The target is PTS sugar transporter subunit IIA from Caproiciproducens.

Target sequence: MVNEMTKVIVCGHGGYAEGIKKNLSMLLGETEGFSYIDFYPEEDLSDYESRLDQVIKECGGEQILFACDIAGGSPFRTAAVKSAENPAYCTVAGINTSAYSEMVYNTDMDAKKLALLAAEITRETIQIFPCEE

Starting minibinder sequence: GRLKRQVERMIREFEGIIDAYQDVAPAAAALLQGFADRQRRRAAATDDPDELRRMKRSLRKARRSFLSVVREQLQ

Predicted structure:
């Protein structure tokens, strides 16, 4: 268990996950242990849920972190139900590129620790320019 | 300790690689300089050997990733 790689499933609406995939590919090259799934307006929720189940099966992870675009949307709620049912799963929403990049390098953490790290990095890396202080 | 000094050396070496190739891959360099800065602060703040060993692994992965991006740009 300790050396099992945590798998990350990026979930979102309307191409969010595909955008993250392209973003990380450009910045980091190939990434291991990441899967990507988007919910589109023409799709029934039950069809999305079936596709997510297939992604979970194919990624093969004992530890899974679902990284969602927004809290409270269908991808987030679906992932949160699964996380409530399996203590090795965790769901996070609203993280940024810096967080994703460090997740790529830290998949030896369990899913909950990885989610907490991602949240910390997101908060640390928000910057506003100009800074008037 | 010896493990913390190793991590600190790895960070400096990685920063040197970032500086040498930042004109080749400026976006990746900017992202990974931020990563390196965070590792420096974490290394200064911890003596936990398990955390330091984890940092060594993540630094190796980040170096491999950056050099892969650089190599692709130079082709």
């Amino acid at each position: 268990m300790v050396n099992e790689m945590t798998k990350v499933i990026v979930c979102g609406h309307g191409g969010y996950a595909e955008g993250i995939k392209k973003n990380l590919s450009m910045l980091l090259g190939e990434t291991e242990g990441f899967s990507y799934i988007d919910f589109y307006p023409e799709e029934d929720l039950s069809d999305y849920e079936s596709r997510l189940d297939q992604v979970i099966k194919e990624c093969g992870g004992e530890q899974i972190l679902f990284a969602c675009d927004i809290a409270g949307g269908s991808p987030f709620r679906t992932a949160a139900v699964k996380s409530a049912e399996n203590p090795a799963y965790c769901t996070v929403a609203g993280i940024n590129t810096s967080a994703y990049s460090e997740m790529v390098y830290n998949t030896d953490m369990d899913a909950k620790k990885l989610a907490l790290l991602a949240a910390e990095i997101t908060r640390e890396t928000i910057q506003i320019f100009p800074c008037e202080e | 300790g010896r493990l913390k000094r190793q991590v600190e050396r790895m960070i400096r070496e990685f920063e040197g690689i970032i500086d040498a190739y930042q004109d080749v891959a400026p976006a990746a360099a900017a992202l990974l300089q931020g990563f390196a800065d965070r590792q420096r602060r974490r290394a200064a703040a911890t003596d936990d050997p398990d955390e330091l060993r984890r940092m060594k692994r993540s630094l190796r992965k980040a170096r491999r990733s950056f050099l892969s991006v650089v190599r692709e740009q130079l082709q």

All structures and binding outcomes here come from computed models of the interface, not from measurements.

Q: Trial 1 makes the mutation D23->G in helix 1 of the starting binder. What happens?

A: Predicted affinity is about the same, so the starting design remains the current lead. Neither aspartate nor glycine here keeps a contact with the target. Elsewhere, binder S58 gains hydrogen bonds to target N106 and the backbone of Y105, with no evident benefit.

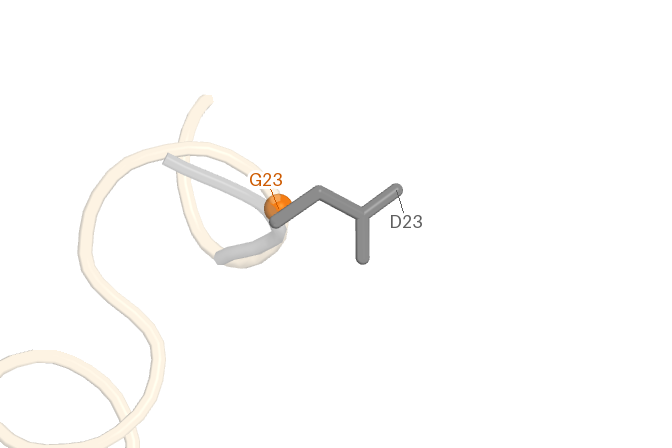
D23->G has no target residue near enough to draw; close-ups show the old side chain in gray, the new one in orange and target residues in blue. Only one of the repeated predictions is pictured each time, with dashes for its possible hydrogen bonds; the text follows the consensus of the predictions, so the two can differ.

Q: Trial 2 pairs A20->E in helix 1 with S58->A in helix 3. How does the binder fare?

A: The pair is predicted to improve binding, and both mutations enter the current lead. Position 20 stays off the interface, while A58 rests against target Y105 as the serine did. Alanine favors helices and may suit that aromatic neighbor, but the contacts show no clear cause, and neither mutation can be credited alone.

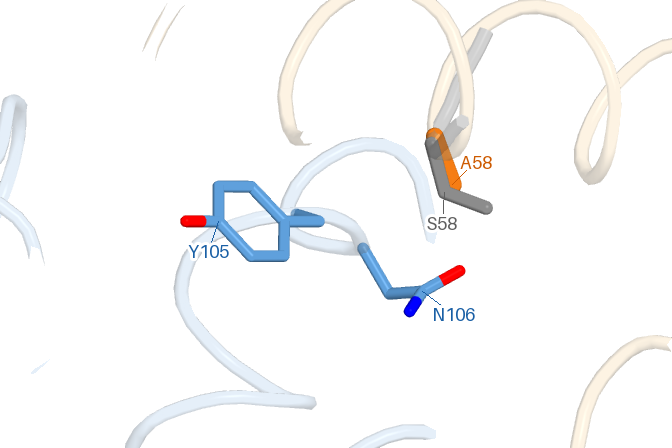
S58->A is shown with target Y105 and N106.

Q: What does L32->H, in helix 2, do in trial 3?

A: The modelled interface improves, and H32 joins E20 and A58 in the current lead. Leucine offered target Y105 only nonpolar contact. Histidine keeps that contact and adds a hydrogen bond, so its polar ring probably suits a tyrosine better. Binder A28 also settles against target L27.

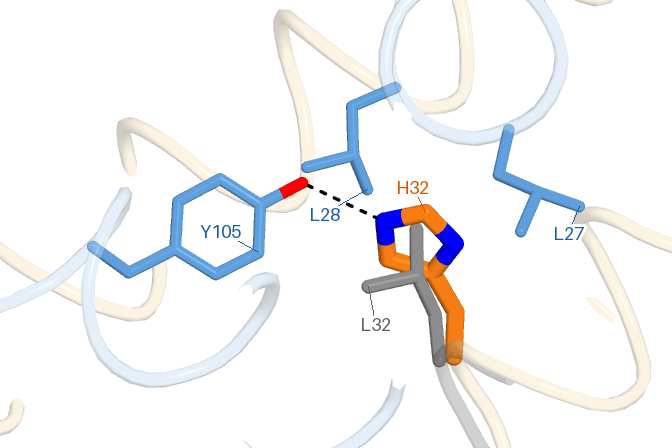
L32->H is shown with target L27, L28 and Y105.

Q: Trial 4 combines R42->H in helix 2 with K61->E in helix 3. What is the result?

A: Predicted affinity is lower than for the current lead, and both are dropped. Binder R42 formed a salt bridge with target E102, which the shorter, mostly neutral histidine loses. E61 still lies against target Y105 but brings negative charge to an acidic surface. Either mutation could be responsible.

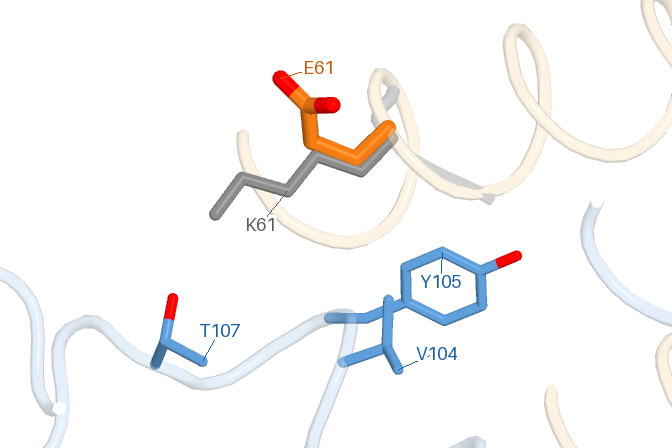
K61->E is shown with target V104, Y105 and T107.

Q: In trial 5, how does A27->S in helix 2 affect the binder?

A: Predicted binding hardly changes, and the current lead stays. The alanine only grazed target M26 and L27, and serine just brushes L27. Binder A28 loses its contact with that leucine at no apparent cost. This edge position seems to accept either small residue.

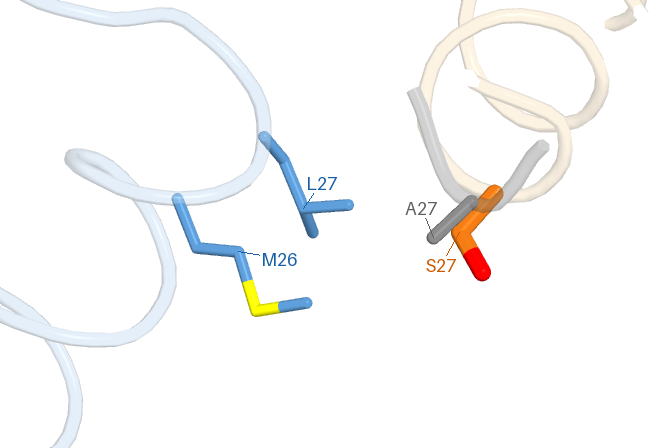
A27->S is shown with target M26 and L27.

Q: Trial 6 puts R54->H and K61->E together in helix 3. What follows?

A: The modelled interface deteriorates sharply, and neither is kept. Binder R54 lay along target D108 and M109. Histidine touches M1, N106 and M109 and hydrogen-bonds to N106 and D108, while E61 stays against Y105 and binder A28 leaves target L27. The new contacts do not explain the decline. Losing positive charge near target acids might, although the two mutations cannot be separated.

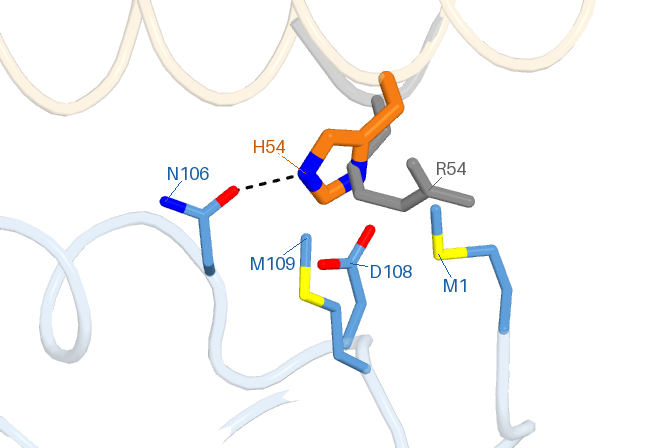
R54->H is shown with target M1, N106, D108 and M109.

Q: What comes of A28->M, in helix 2, in trial 7?

A: It is predicted to impair binding, so the current lead keeps alanine. Both side chains touch target L27, and the longer methionine finds no new partner. There may be too little room here for the added bulk.

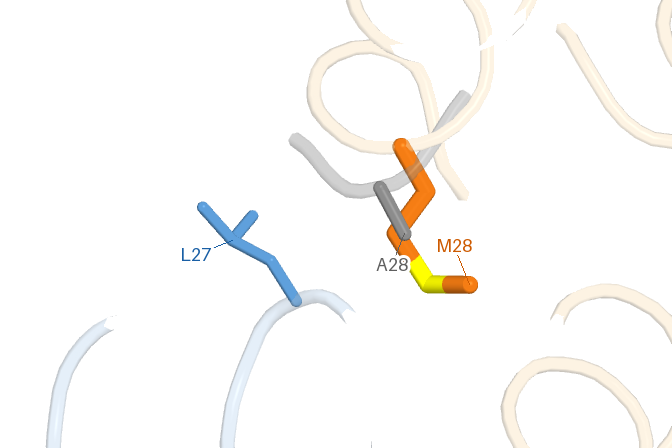
A28->M is shown with target L27.

Q: Trial 8 introduces L31->T in helix 2 and A62->Y in helix 3. How does it compare with the current lead?

A: Predicted affinity is lower, and the pair is discarded. Threonine keeps the leucine's contact with target L27 but loses S101. Where A62 touched only target Y105, tyrosine also reaches L28, S101 and E102, and hydrogen-bonds to the backbone of S101, E102 and Y105. However, binder H32 loses its hold on Y105, and A28 parts from L27. The large ring may displace useful contacts, though T31 could share the blame.

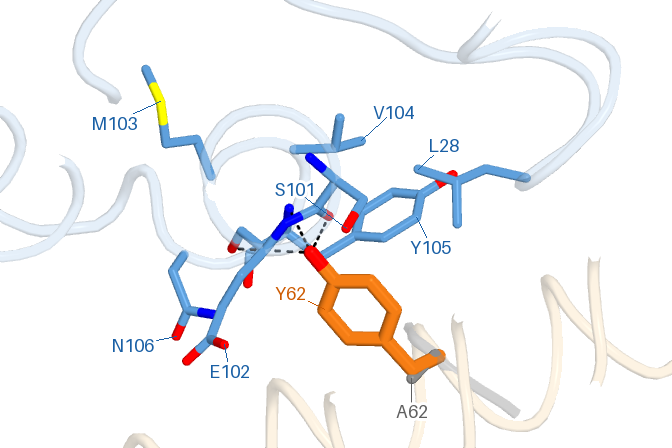
A62->Y is shown with target L28 and S101 through N106.

Q: Trial 9 makes Q39->D and R42->V, both in helix 2. What happens?

A: Together they are predicted to impair binding severely, and the current lead stands. Binder Q39 hydrogen-bonded to target E102, and R42 formed a salt bridge with it. Now aspartate places a like charge beside E102, and valine makes no lasting contact. Binder R38 also leaves E102 for target E120 and E124. Stripping E102 of its partners while repelling it is the likely cause.

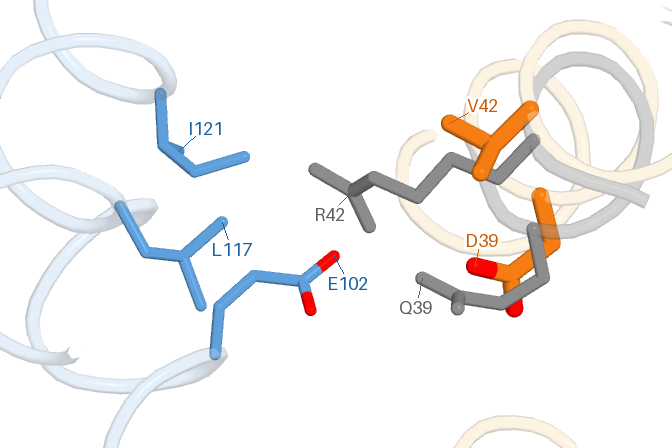
R42->V and Q39->D are shown with target E102, L117 and I121.

Q: What is the effect of Q39->F in helix 2 with R54->G in helix 3, in trial 10?

A: The modelled interface deteriorates, so neither is carried forward. Phenylalanine cannot replace the glutamine's hydrogen bond to target E102, and only skims E102 and N106. Glycine gives up the arginine's contact with target M109 and scarcely meets D108. Both losses plausibly matter.

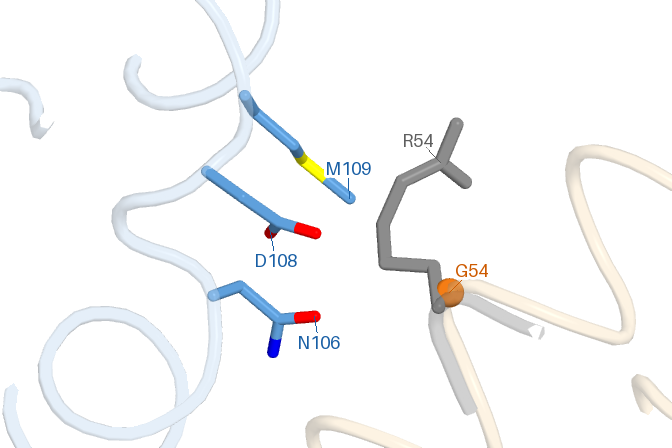
R54->G is shown with target N106, D108 and M109.

Q: Trial 11 tests R2->P in helix 1 and R64->E in helix 3. How does the design respond?

A: Predicted affinity holds roughly level, and the current lead is unchanged. Neither position engages the target before or after. That probably explains why a proline near the chain's start and a charge reversal are tolerated.

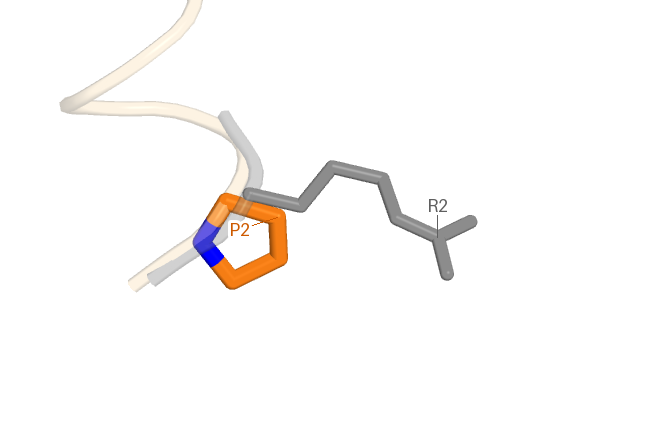
R2->P is shown with no target residue close enough to draw.

Q: In trial 12, helix 3 receives R54->G and A58->I. What is the outcome?

A: Binding is predicted to weaken, and both are set aside. Glycine loses the arginine's contacts with target D108 and M109, while isoleucine meets Y105 as alanine did. Binder H32 no longer nestles against Y105, Q39 loses its hydrogen bond to target E102, and R41 loses its salt bridge to E124. The missing arginine or the bulkier isoleucine may shift the binder.

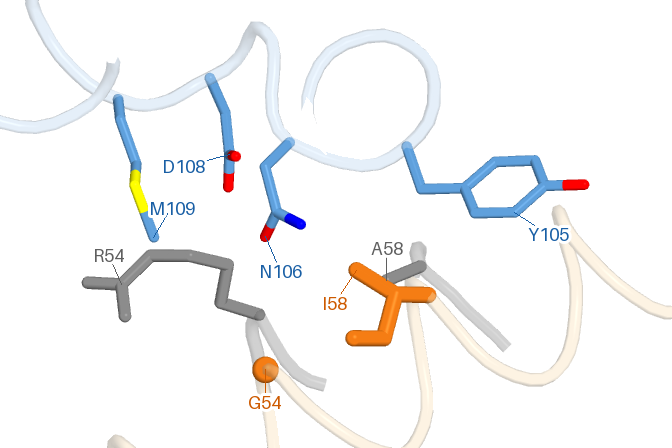
R54->G and A58->I are shown with target Y105, N106, D108 and M109.

Q: Trial 13 changes helix 2 with F35->L and R38->K. What do they do?

A: Predicted affinity is much lower, so the current lead keeps F35 and R38. Leucine still touches target E102 and Y105 but lacks the broad aromatic face. Lysine stays against target I121, yet forms salt bridges with E120 and E124 instead of E102. Ring shape, pairing with E102 or both may matter, even though the mutations look conservative.

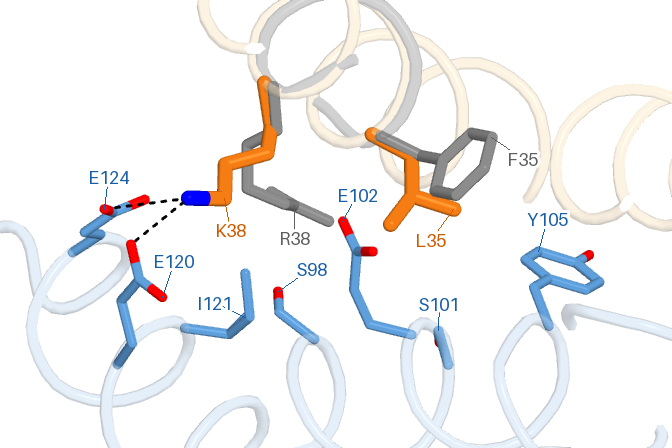
R38->K and F35->L are shown with target S98, S101, E102, Y105, E120, I121 and E124.

Q: How does L31->E in helix 2 fare in trial 14?

A: The modelled interface is about as good as before, and the mutation is not adopted. Glutamate preserves the leucine's contacts with target L27 and S101 and adds a hydrogen bond to S101, while binder H32 gains contact with target L28. These gains may offset the cost of partly burying a charge.

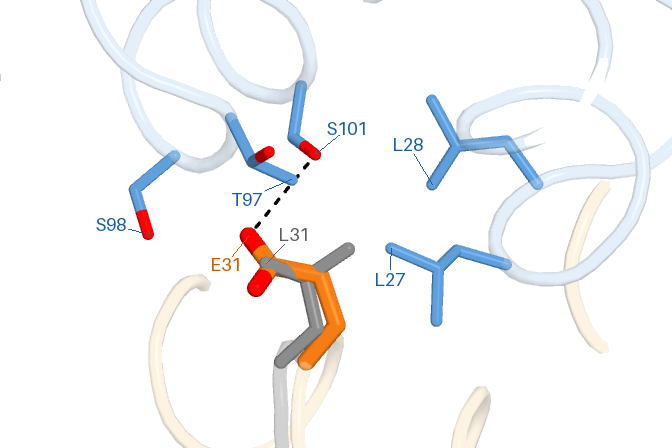
L31->E is shown with target L27, L28, T97, S98 and S101.

Q: Trial 15 makes A62->V in helix 3. What results?

A: This mutation is predicted to impair binding greatly, and A62 stays. Valine touches target Y105 just as alanine does. Elsewhere, binder R38 adds contact with target E102, and R41 loses its salt bridge to E124. The contacts alone do not explain so large a drop, but together with the tyrosine in trial 8, it suggests that position 62 has little spare room.

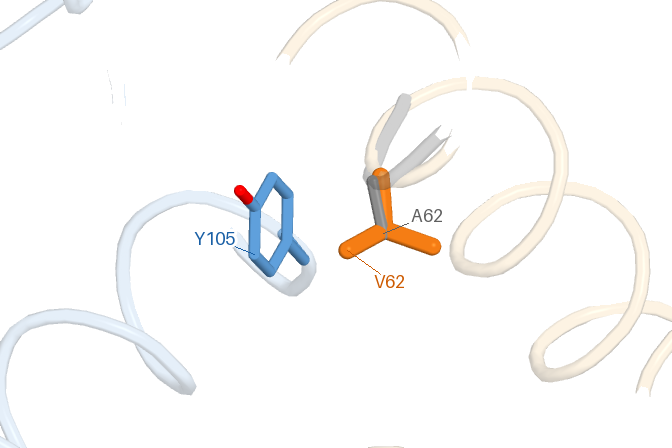
A62->V is shown with target Y105.

Q: What does R41->K in helix 2 do in trial 16?

A: Predicted affinity is essentially unchanged, and the current lead remains. The arginine formed a salt bridge with target E124, whereas lysine has no stable partner. That bridge appears dispensable, so its loss is unlikely to account for trials 12 and 15.

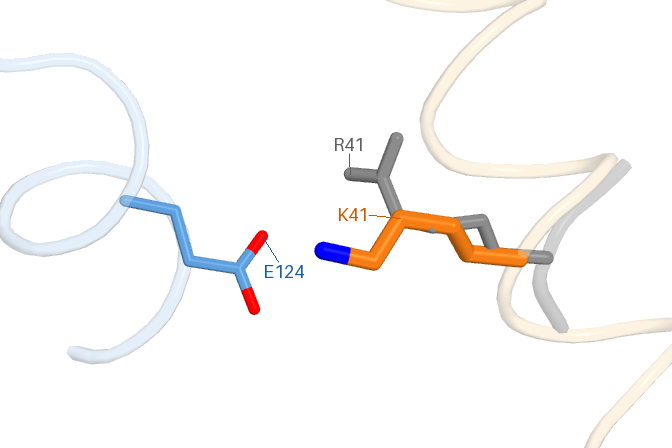
R41->K is shown with target E124.

Q: Trial 17 tries F35->Y in helix 2. How does it compare?

A: It has little effect on predicted binding, and F35 is retained. Tyrosine lies against target E102 and Y105 as phenylalanine does. Binder R38 gains contact with target T125, while L31 loses S101 and R41 loses E124. Keeping the aromatic ring seems sufficient, with no net gain from the hydroxyl.

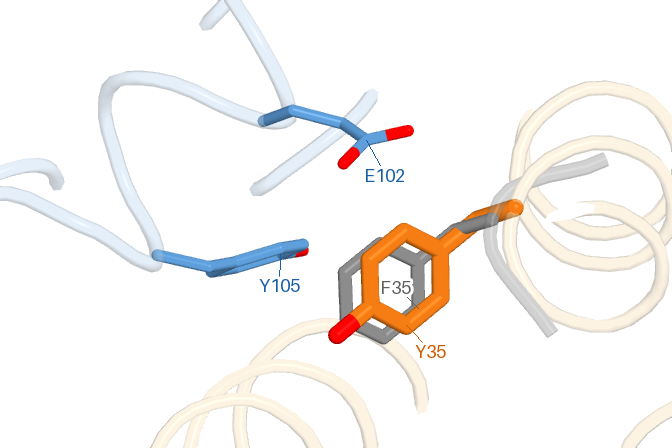
F35->Y is shown with target E102 and Y105.

Q: In trial 18, what comes of A28->L in helix 2?

A: The modelled interface deteriorates markedly, and the mutation is rejected. Like alanine and methionine, leucine contacts only target L27. The position probably needs a small side chain, and branched leucine may be harder to accommodate than flexible methionine.

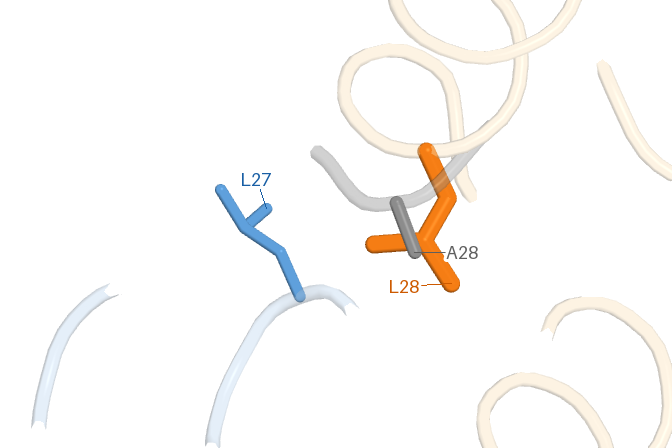
A28->L is shown with target L27.

The best design overall comes from trial 3 and carries A20->E, L32->H and S58->A. Its interface is modelled with confidence, and its predicted affinity is far higher than that of the starting binder.

Final sequence: GRLKRQVERMIREFEGIIDEYQDVAPAAAALHQGFADRQRRRAAATDDPDELRRMKRALRKARRSFLSVVREQLQ

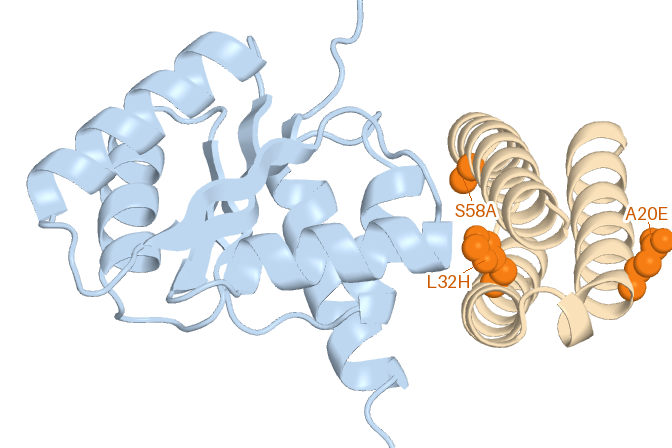
The final complex is shown with the target in pale blue, the binder in pale orange and the side chains that differ from the start as orange spheres.

The predictions favor a binder whose helices 2 and 3 fit closely around target Y105. They favor histidine at 32 for packing and hydrogen bonding, phenylalanine or tyrosine at 35, and alanine at 62, with A58, K61 and S65 completing the surround. Beside target L27, binder position 28 does best small, while 31 accepts leucine or glutamate.

The target's acidic residues are best met by positive charges and hydrogen-bond donors: binder R38, Q39 and R42 at E102, and R54 and R57 at D108. Support for these comes from paired mutations or, for R57, from its modelled contact alone. The models disfavor bulk at 28 and 62, negative charge beside E102, and combinations that remove the positive charge at 42 or 54. Extra contacts alone do not ensure higher predicted affinity.